The target is a bacterial DUF6434 domain-containing protein, possibly just one domain of it.

Target sequence: MEKFDWHKNPIDDYTIITDSYKTTQNVRRYFKSKFGESFKFDRTFMDWMKNATGLTMADAAQEWIRRQASK

Starting nanobody, numbered sequentially along the chain: QVQLVESGGGLVQAGGSLRLSCAASGRTSSIYAMGWFRQAQGKEREFVATILWDDGRTYYTNSVKGRFTISRDDATNTVYLQMNSLKPEDTAIYYCAAYERLSGGSTYYGGRIGYWGQGTQVTVSS

Predicted structure:
């Protein structure tokens, strides 16, 4: 119950980002499943994720889309 | 459509307690979690606590663990935040949030925070 393991636990659209969040390969796999194998974190999005506690992974995917659209 | 109505905010001395309520109404069948965020003046909104509807699992930001307790009443679609041992640093507008299941659309996403309350002010004096 207590801790979500960001290295091992399944990550899906409903997963809530917690204080234990880390940018792991498991997290990268989630984003690659959404956006393709070419997905790469940039520094600003990585920092945003670290401050996104309480949001969902789907919220994070939408934020990444918003950032790409603003380029 | 879901409406969220917060209540229970106010002015309290450090060390005191308050209990916030958030009642959800409307088409609530798509809601799978509810929670609380807060925003202090000049700061970004930050996570406080959330509770999952299915199994009652709870999550807290570290600064409130042991002091705040989130709970729910399924019969009334209401969540509560019991805030004990309040500190001046807890001063903020507290917002209720509802996590919504989504389906359909060209960019399909299974979940998000879809609804926010109007906020209720909590002020903790030293």

All structures and outcomes here are computed predictions, and none has been tested experimentally.

## Candidate 1

Relative to the starting design, is Y32F+T58Y+Y109I a tighter or a looser binder?

Result: Much tighter, by prediction, and it becomes the reference. In CDR1, F32 keeps the tyrosine's contact with target Y14 and adds T56. In CDR2, the larger Y58 rests against target M1, which threonine only grazed. In CDR3, I109 gives up the tyrosine's contacts with target A58 and Q62. Binder F47 and L52 now meet target I16, and L52 also meets Y14, while binder G110 and I113 lose contacts. Better burial of these hydrophobic loop residues may explain the gain, but no single mutation can be credited.

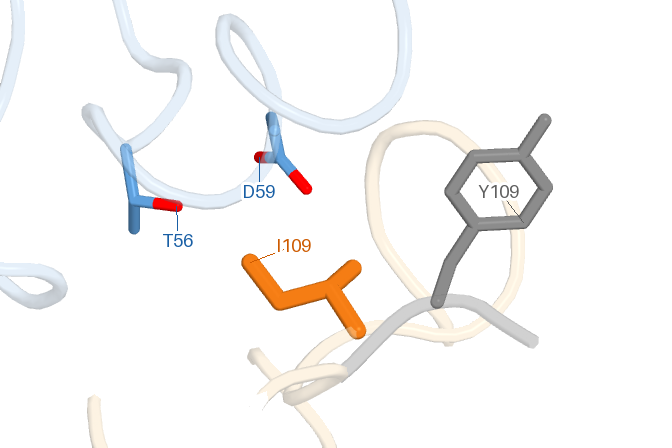
Y109I near target T56 and D59, with the old binder overlaid on the new pose (old side chain gray, new orange, target residues blue). These views use one predicted model apiece and draw its polar contacts as dashes; the text follows the consensus of the predictions, so the two can differ.

## Candidate 2

After W53L+I109R+G111T, does the nanobody bind more or less avidly?

Result: More avidly, the model suggests, and this is the new reference. Positions 53 in CDR2 and 109 in CDR3 make no lasting contact before or after. In CDR3, G111 only brushed target D59, whereas T111 lies against Y14 and hydrogen-bonds to T56. Threonine offers both a methyl group and a hydroxyl, making it the likeliest contributor, though it is not tested alone.

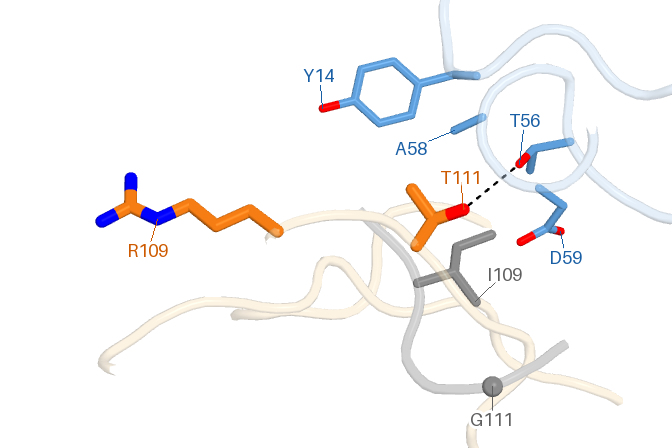
G111T and I109R with target Y14, T56, A58 and D59, the old binder overlaid on the new pose.

## Candidate 3

Does L52N+Y59F+Y108K lose or gain affinity relative to the reference?

Result: It loses a great deal of predicted affinity, so the reference stands. In CDR2, polar N52 abandons leucine's contacts with target Y14 and I16. F59 keeps target T18 but loses F4, T15 and I16. In CDR3, K108 hardly reaches target Q62, where tyrosine sat. The binder shifts, bringing its R112 onto target D59 but breaking its R57 salt bridge to D12. Lost hydrophobic cover is a plausible cause.

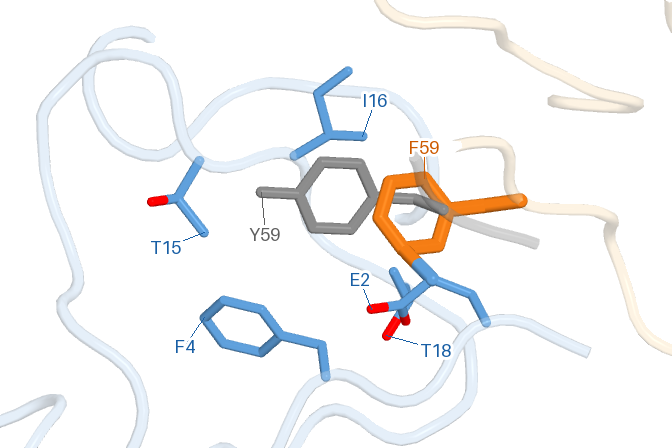
Y59F with target E2, F4, T15, I16 and T18.

## Candidate 4

Could F32Y+R57S+Y99F cost the binder some of its grip?

Result: Yes, the predicted grip loosens sharply, and the mutations are dropped. No reliable complex emerges, so only the old contacts can guide us. Serine cannot replace the salt bridge from CDR2's R57 to target D12. Phenylalanine lacks the hydroxyl with which CDR3's Y99 presumably bonds to the backbone of target G54. F32Y restores the starting residue beside target Y14.

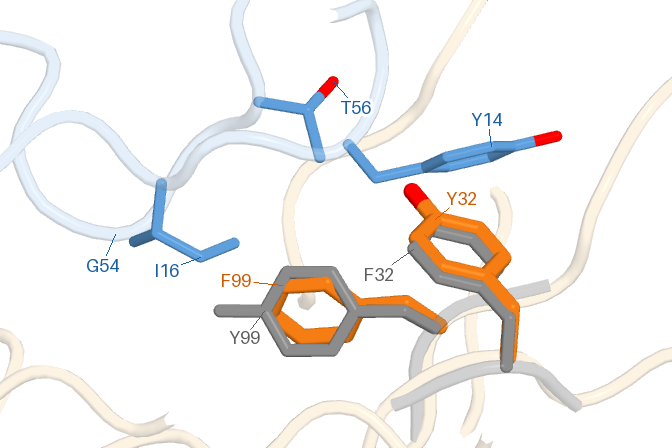
F32Y and Y99F overlaid on the earlier pose, with target Y14, I16, G54 and T56.

## Candidate 5

Should we worry that L52F+Y58Q+Y108Q might wreck binding?

Result: Yes, binding is predicted to worsen greatly, and the reference stays. The model cannot place this binder with confidence. Glutamines replace the rings that lay against target M1 and Q62, probably shrinking the contact surface. Phenylalanine at 52 is still hydrophobic but may be too bulky for leucine's place against target Y14 and I16.

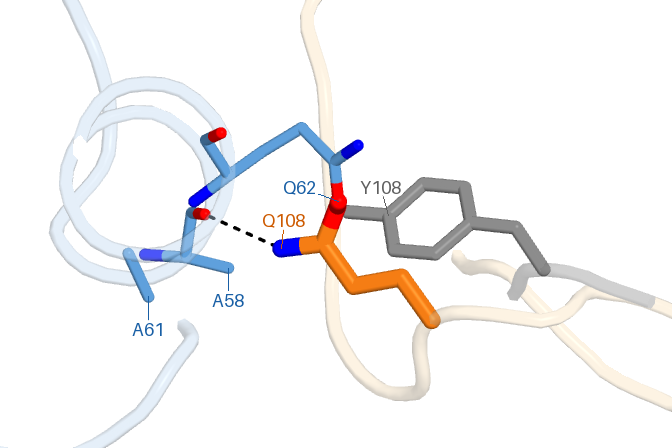
Y108Q with target A58, A61 and Q62.

## Candidate 6

Does T50I+Y58G+Y59L compromise recognition of the target?

Result: Yes, predicted recognition is severely compromised, and the candidate is set aside. Its placement is uncertain, and all the mutations fall in CDR2. Glycine removes the side chain that met target M1. Leucine is unlikely to span target F4, T15, I16 and T18 as Y59 did, and isoleucine adds bulk where T50 already touched I16.

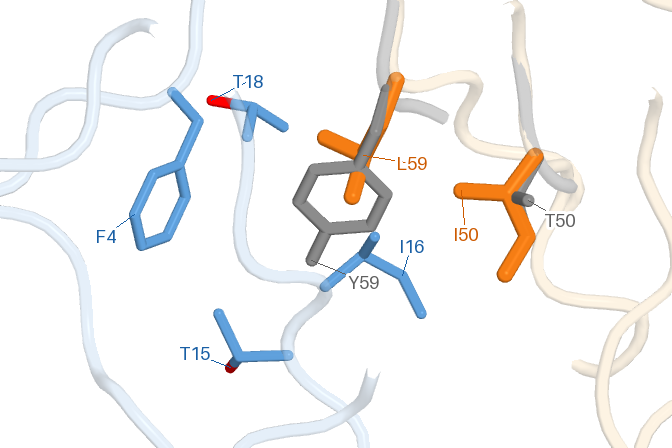
Y59L and T50I overlaid on the earlier pose, with target F4, T15, I16 and T18.

## Candidate 7

Is T50S+Y59H+T111W a tighter or a looser binder than the reference?

Result: Far looser, as modelled, so it is not kept. No dependable binding mode is found. Serine removes a methyl group beside target I16, and histidine offers a smaller, more polar ring than Y59. Tryptophan cannot mimic the T111 hydroxyl that bonded to target T56, and may crowd Y14.

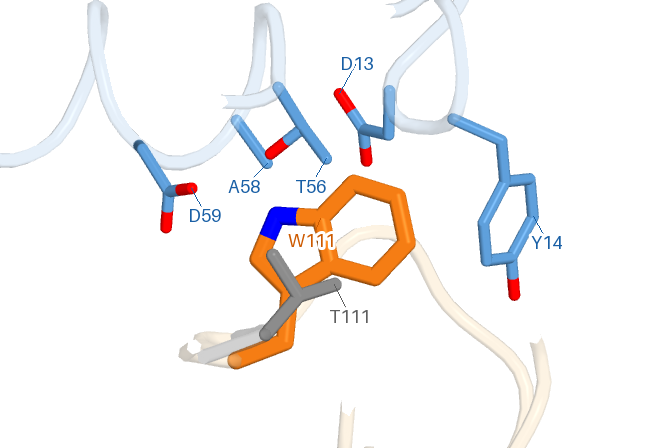
T111W with target D13, Y14, T56, A58 and D59.

## Candidate 8

After L52F+Y59T+Y99W, does the nanobody bind more or less avidly?

Result: Much less avidly, by prediction, and the reference holds. The arrangement of the complex is unresolved, but all the replaced residues touched target I16. Positions 52 and 99 grow while 59 shrinks, which may spoil the fit around it. Tryptophan also lacks the Y99 hydroxyl next to target G54.

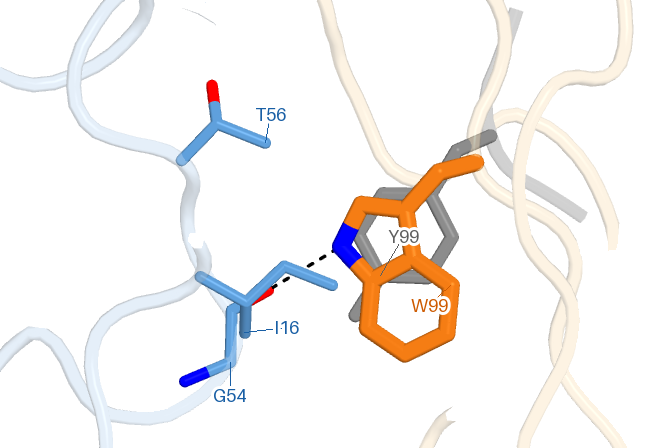
Y99W with target I16, G54 and T56.

## Candidate 9

Does T50S+Y59T+Y108L lose or gain affinity?

Result: It is predicted to lose heavily and is discarded. With no trustworthy structure, the reasons are inferred. Every side chain gets smaller: S50 and T59 offer less surface to target I16 and its loop, and L108 removes the ring beside helical Q62.

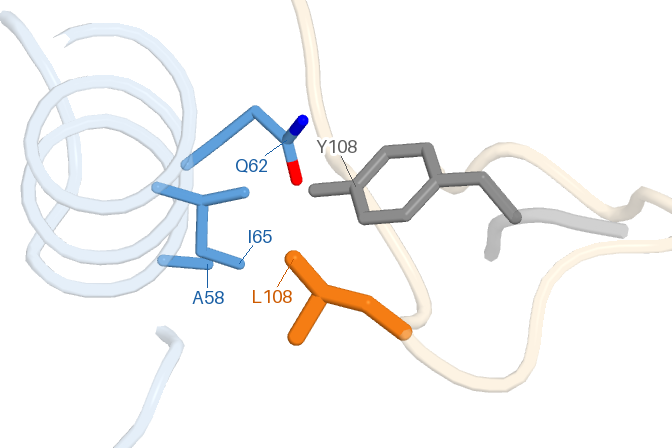
Y108L overlaid on the earlier pose, with target A58, Q62 and I65.

## Candidate 10

Could R57K+T111S cost the binder some of its grip?

Result: Yes, the computed grip loosens greatly, so neither mutation is kept. Lysine retains the positive charge but loses the salt bridge to target D12, perhaps for want of arginine's reach and broad guanidinium group. S111 preserves the contacts with target Y14 and T56 and adds a hydrogen bond to the D13 backbone. Binder I113 gains target L55, but binder L52 leaves Y14 and I16, and Y59 leaves F4. The losses cluster in CDR2, making R57K the likelier cause.

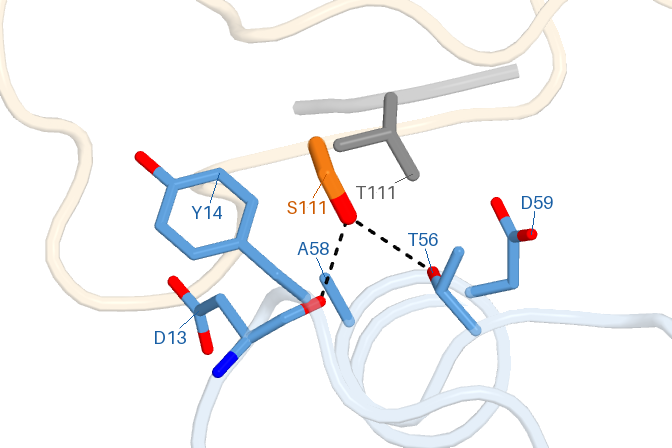
T111S with target D13, Y14, T56, A58 and D59.

## Candidate 11

Is there reason to fear that F32L+Y99F+Y108N might wreck binding?

Result: Yes, predicted binding is far worse, and the reference is retained. The model settles on no convincing complex. The binder loses the rings that met target Y14 and Q62, along with the Y99 hydroxyl near target G54. Any of these could matter.

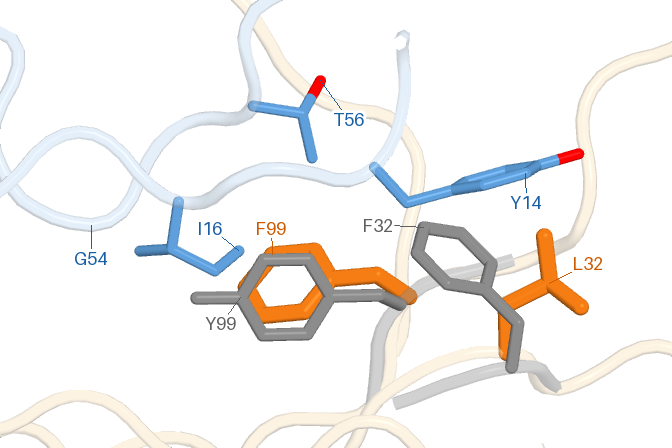
Y99F and F32L overlaid on the earlier pose, with target Y14, I16, G54 and T56.

## Candidate 12

Does Y108F+R112K compromise recognition of the target?

Result: No, predicted recognition is about the same, and the reference is unchanged. F108 keeps the contact with target Q62 and extends to A61 and I65, suggesting that the hydroxyl is dispensable against this helix. Nearby in CDR3, K112 only skims target D59, as arginine did.

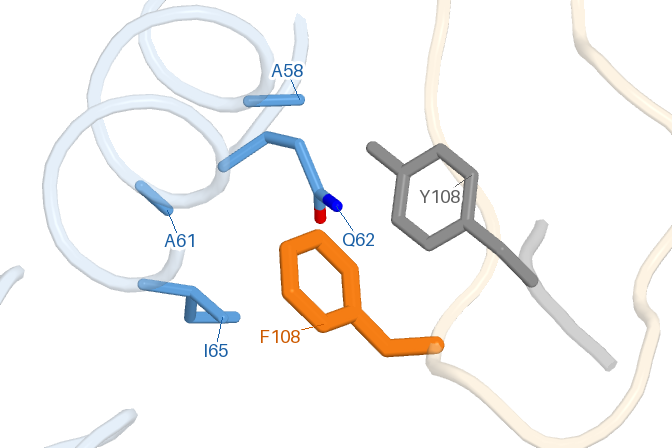
Y108F with target A58, A61, Q62 and I65, the old binder overlaid on the new pose.

## Candidate 13

Is F32L+T50I+Y59F a tighter or a looser binder than the reference?

Result: Much looser, according to the model, and it is dropped. Its position on the target is unclear. The new residues are all hydrophobic, but leucine lacks the flat face F32 offered target Y14, and I50 may crowd I16. F59 also accompanied lost contacts in candidate 3, so the tyrosine hydroxyl may matter here.

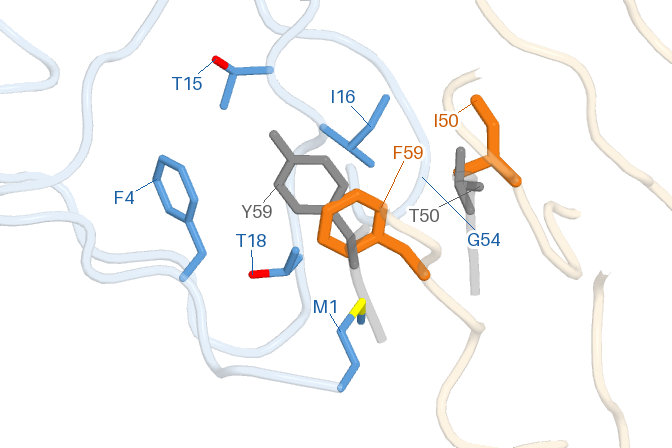
Y59F and T50I with target M1, F4, T15, I16, T18 and G54.

## Candidate 14

After R57P+Y59F+Y108S, does the nanobody bind more or less avidly?

Result: Far less avidly, the prediction says, and the reference remains. No credible docking is obtained. Proline removes the charge that paired with target D12 and may distort CDR2. Position 59 again loses its hydroxyl, and serine offers little surface to target Q62.

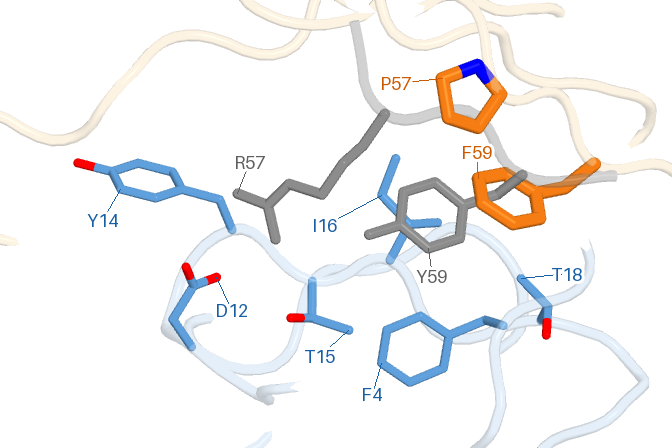
Y59F and R57P with target F4, D12, Y14, T15, I16 and T18.

## Candidate 15

Does S30N+G110Q lose or gain affinity relative to the reference?

Result: It gains predicted affinity and becomes the reference. Position 30 in CDR1 has no persistent contact either way. Neither had G110 in CDR3, but Q110 lies against target Q62 and hydrogen-bonds to it, a pairing that suits two amides. Binder Y108 moves from Q62 to target F35, while binder R109 now meets D13 and hydrogen-bonds to Y14. Q110 and this rearrangement probably drive the gain, though S30N is not ruled out.

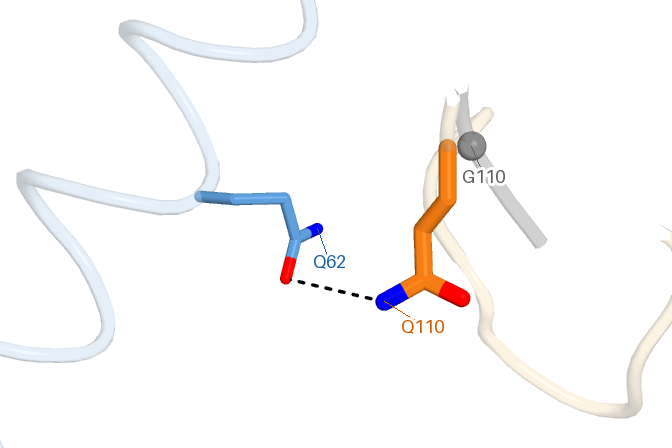
G110Q with target Q62.

## Candidate 16

Could F32Y+Y58W+Y99H cost the binder some of its grip?

Result: Yes, the modelled grip loosens greatly, and the mutations are not adopted. Y32 and W58 preserve their predecessors' contacts. The shorter H99 only grazes target I16 and T56 and loses the hydrogen bond to G54, making it the main suspect. Binder L52 also leaves I16, T111 leaves Y14, and Q110 loses its bond to Q62. New contacts from binder T111 to Q62 and I113 to L55 apparently do not compensate.

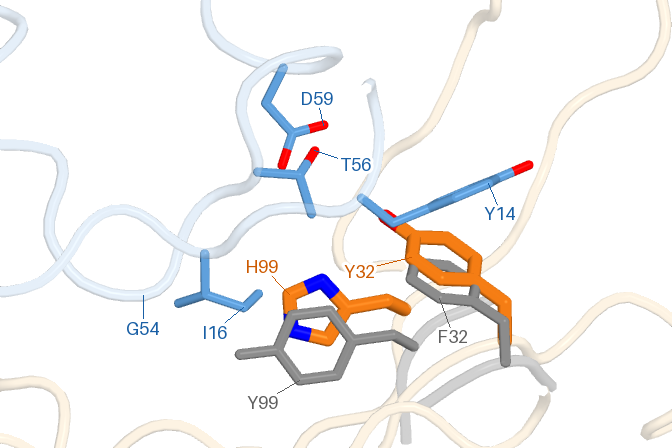
Y99H and F32Y with target Y14, I16, G54, T56 and D59.

## Candidate 17

Should we worry that F32Y+Q110A+T111G might wreck binding?

Result: Yes, binding is predicted to worsen sharply, so the reference stands. Y32 still meets target Y14 and T56. However, A110 cannot hydrogen-bond to target Q62 as glutamine did, and G111 gives up the Y14 contact and the bonds to T56 and D59. Binder L52, Y59 and Y99 also lose contacts. Stripping these polar CDR3 side chains probably loosens the wider interface.

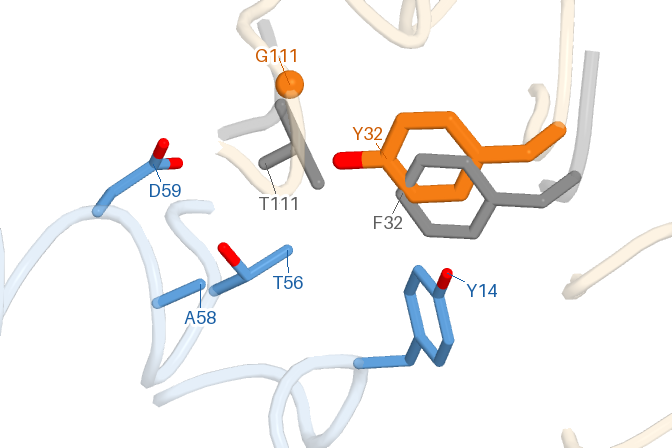
T111G and F32Y with target Y14, T56, A58 and D59.

## What the target wants

Candidate 15 is the best design, with a confidently modelled interface and far better predicted binding than the start. It carries S30N+Y32F+W53L+T58Y+Y109R+G110Q+G111T.

Final sequence: QVQLVESGGGLVQAGGSLRLSCAASGRTSNIFAMGWFRQAQGKEREFVATILLDDGRYYYTNSVKGRFTISRDDATNTVYLQMNSLKPEDTAIYYCAAYERLSGGSTYRQTRIGYWGQGTQVTVSS

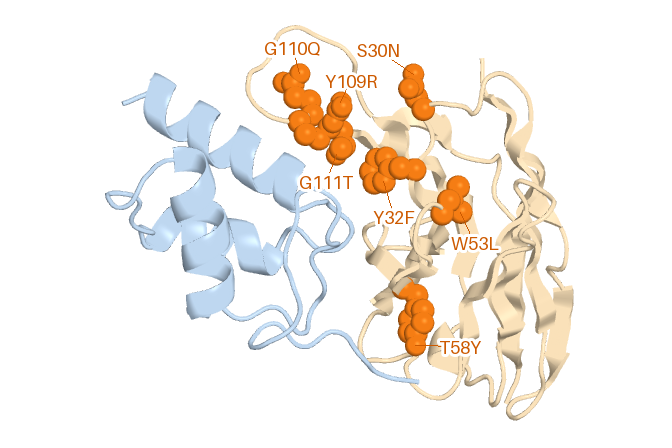
The final complex, with the target pale blue, the binder pale orange and side chains that differ from the start as orange spheres.

The predictions favor close hydrophobic cover of the target's Y14 and I16. Binder F32, F47, L52, Y59 and Y99 supply it, helped by the small T50, while an aromatic residue at 58 covers target M1.

They also favor well-placed polar partners: binder R57 for target D12, Y99 for the G54 backbone, T111 for T56 and D59, and Q110 for Q62. Binder T61 and N62 bond to target D19, and R101 and R109 to Y14, though their individual value is untested. Against the target's helices, an aromatic ring at binder position 108 seems preferred, with phenylalanine tolerated in the earlier reference.

The predictions argue against replacing binder R57, Y59 or Y99, even conservatively, against resizing T50 or L52 or making L52 polar, and against stripping the side chains at 110 and 111. Because every candidate combines mutations, these preferences are inferred from patterns rather than isolated effects.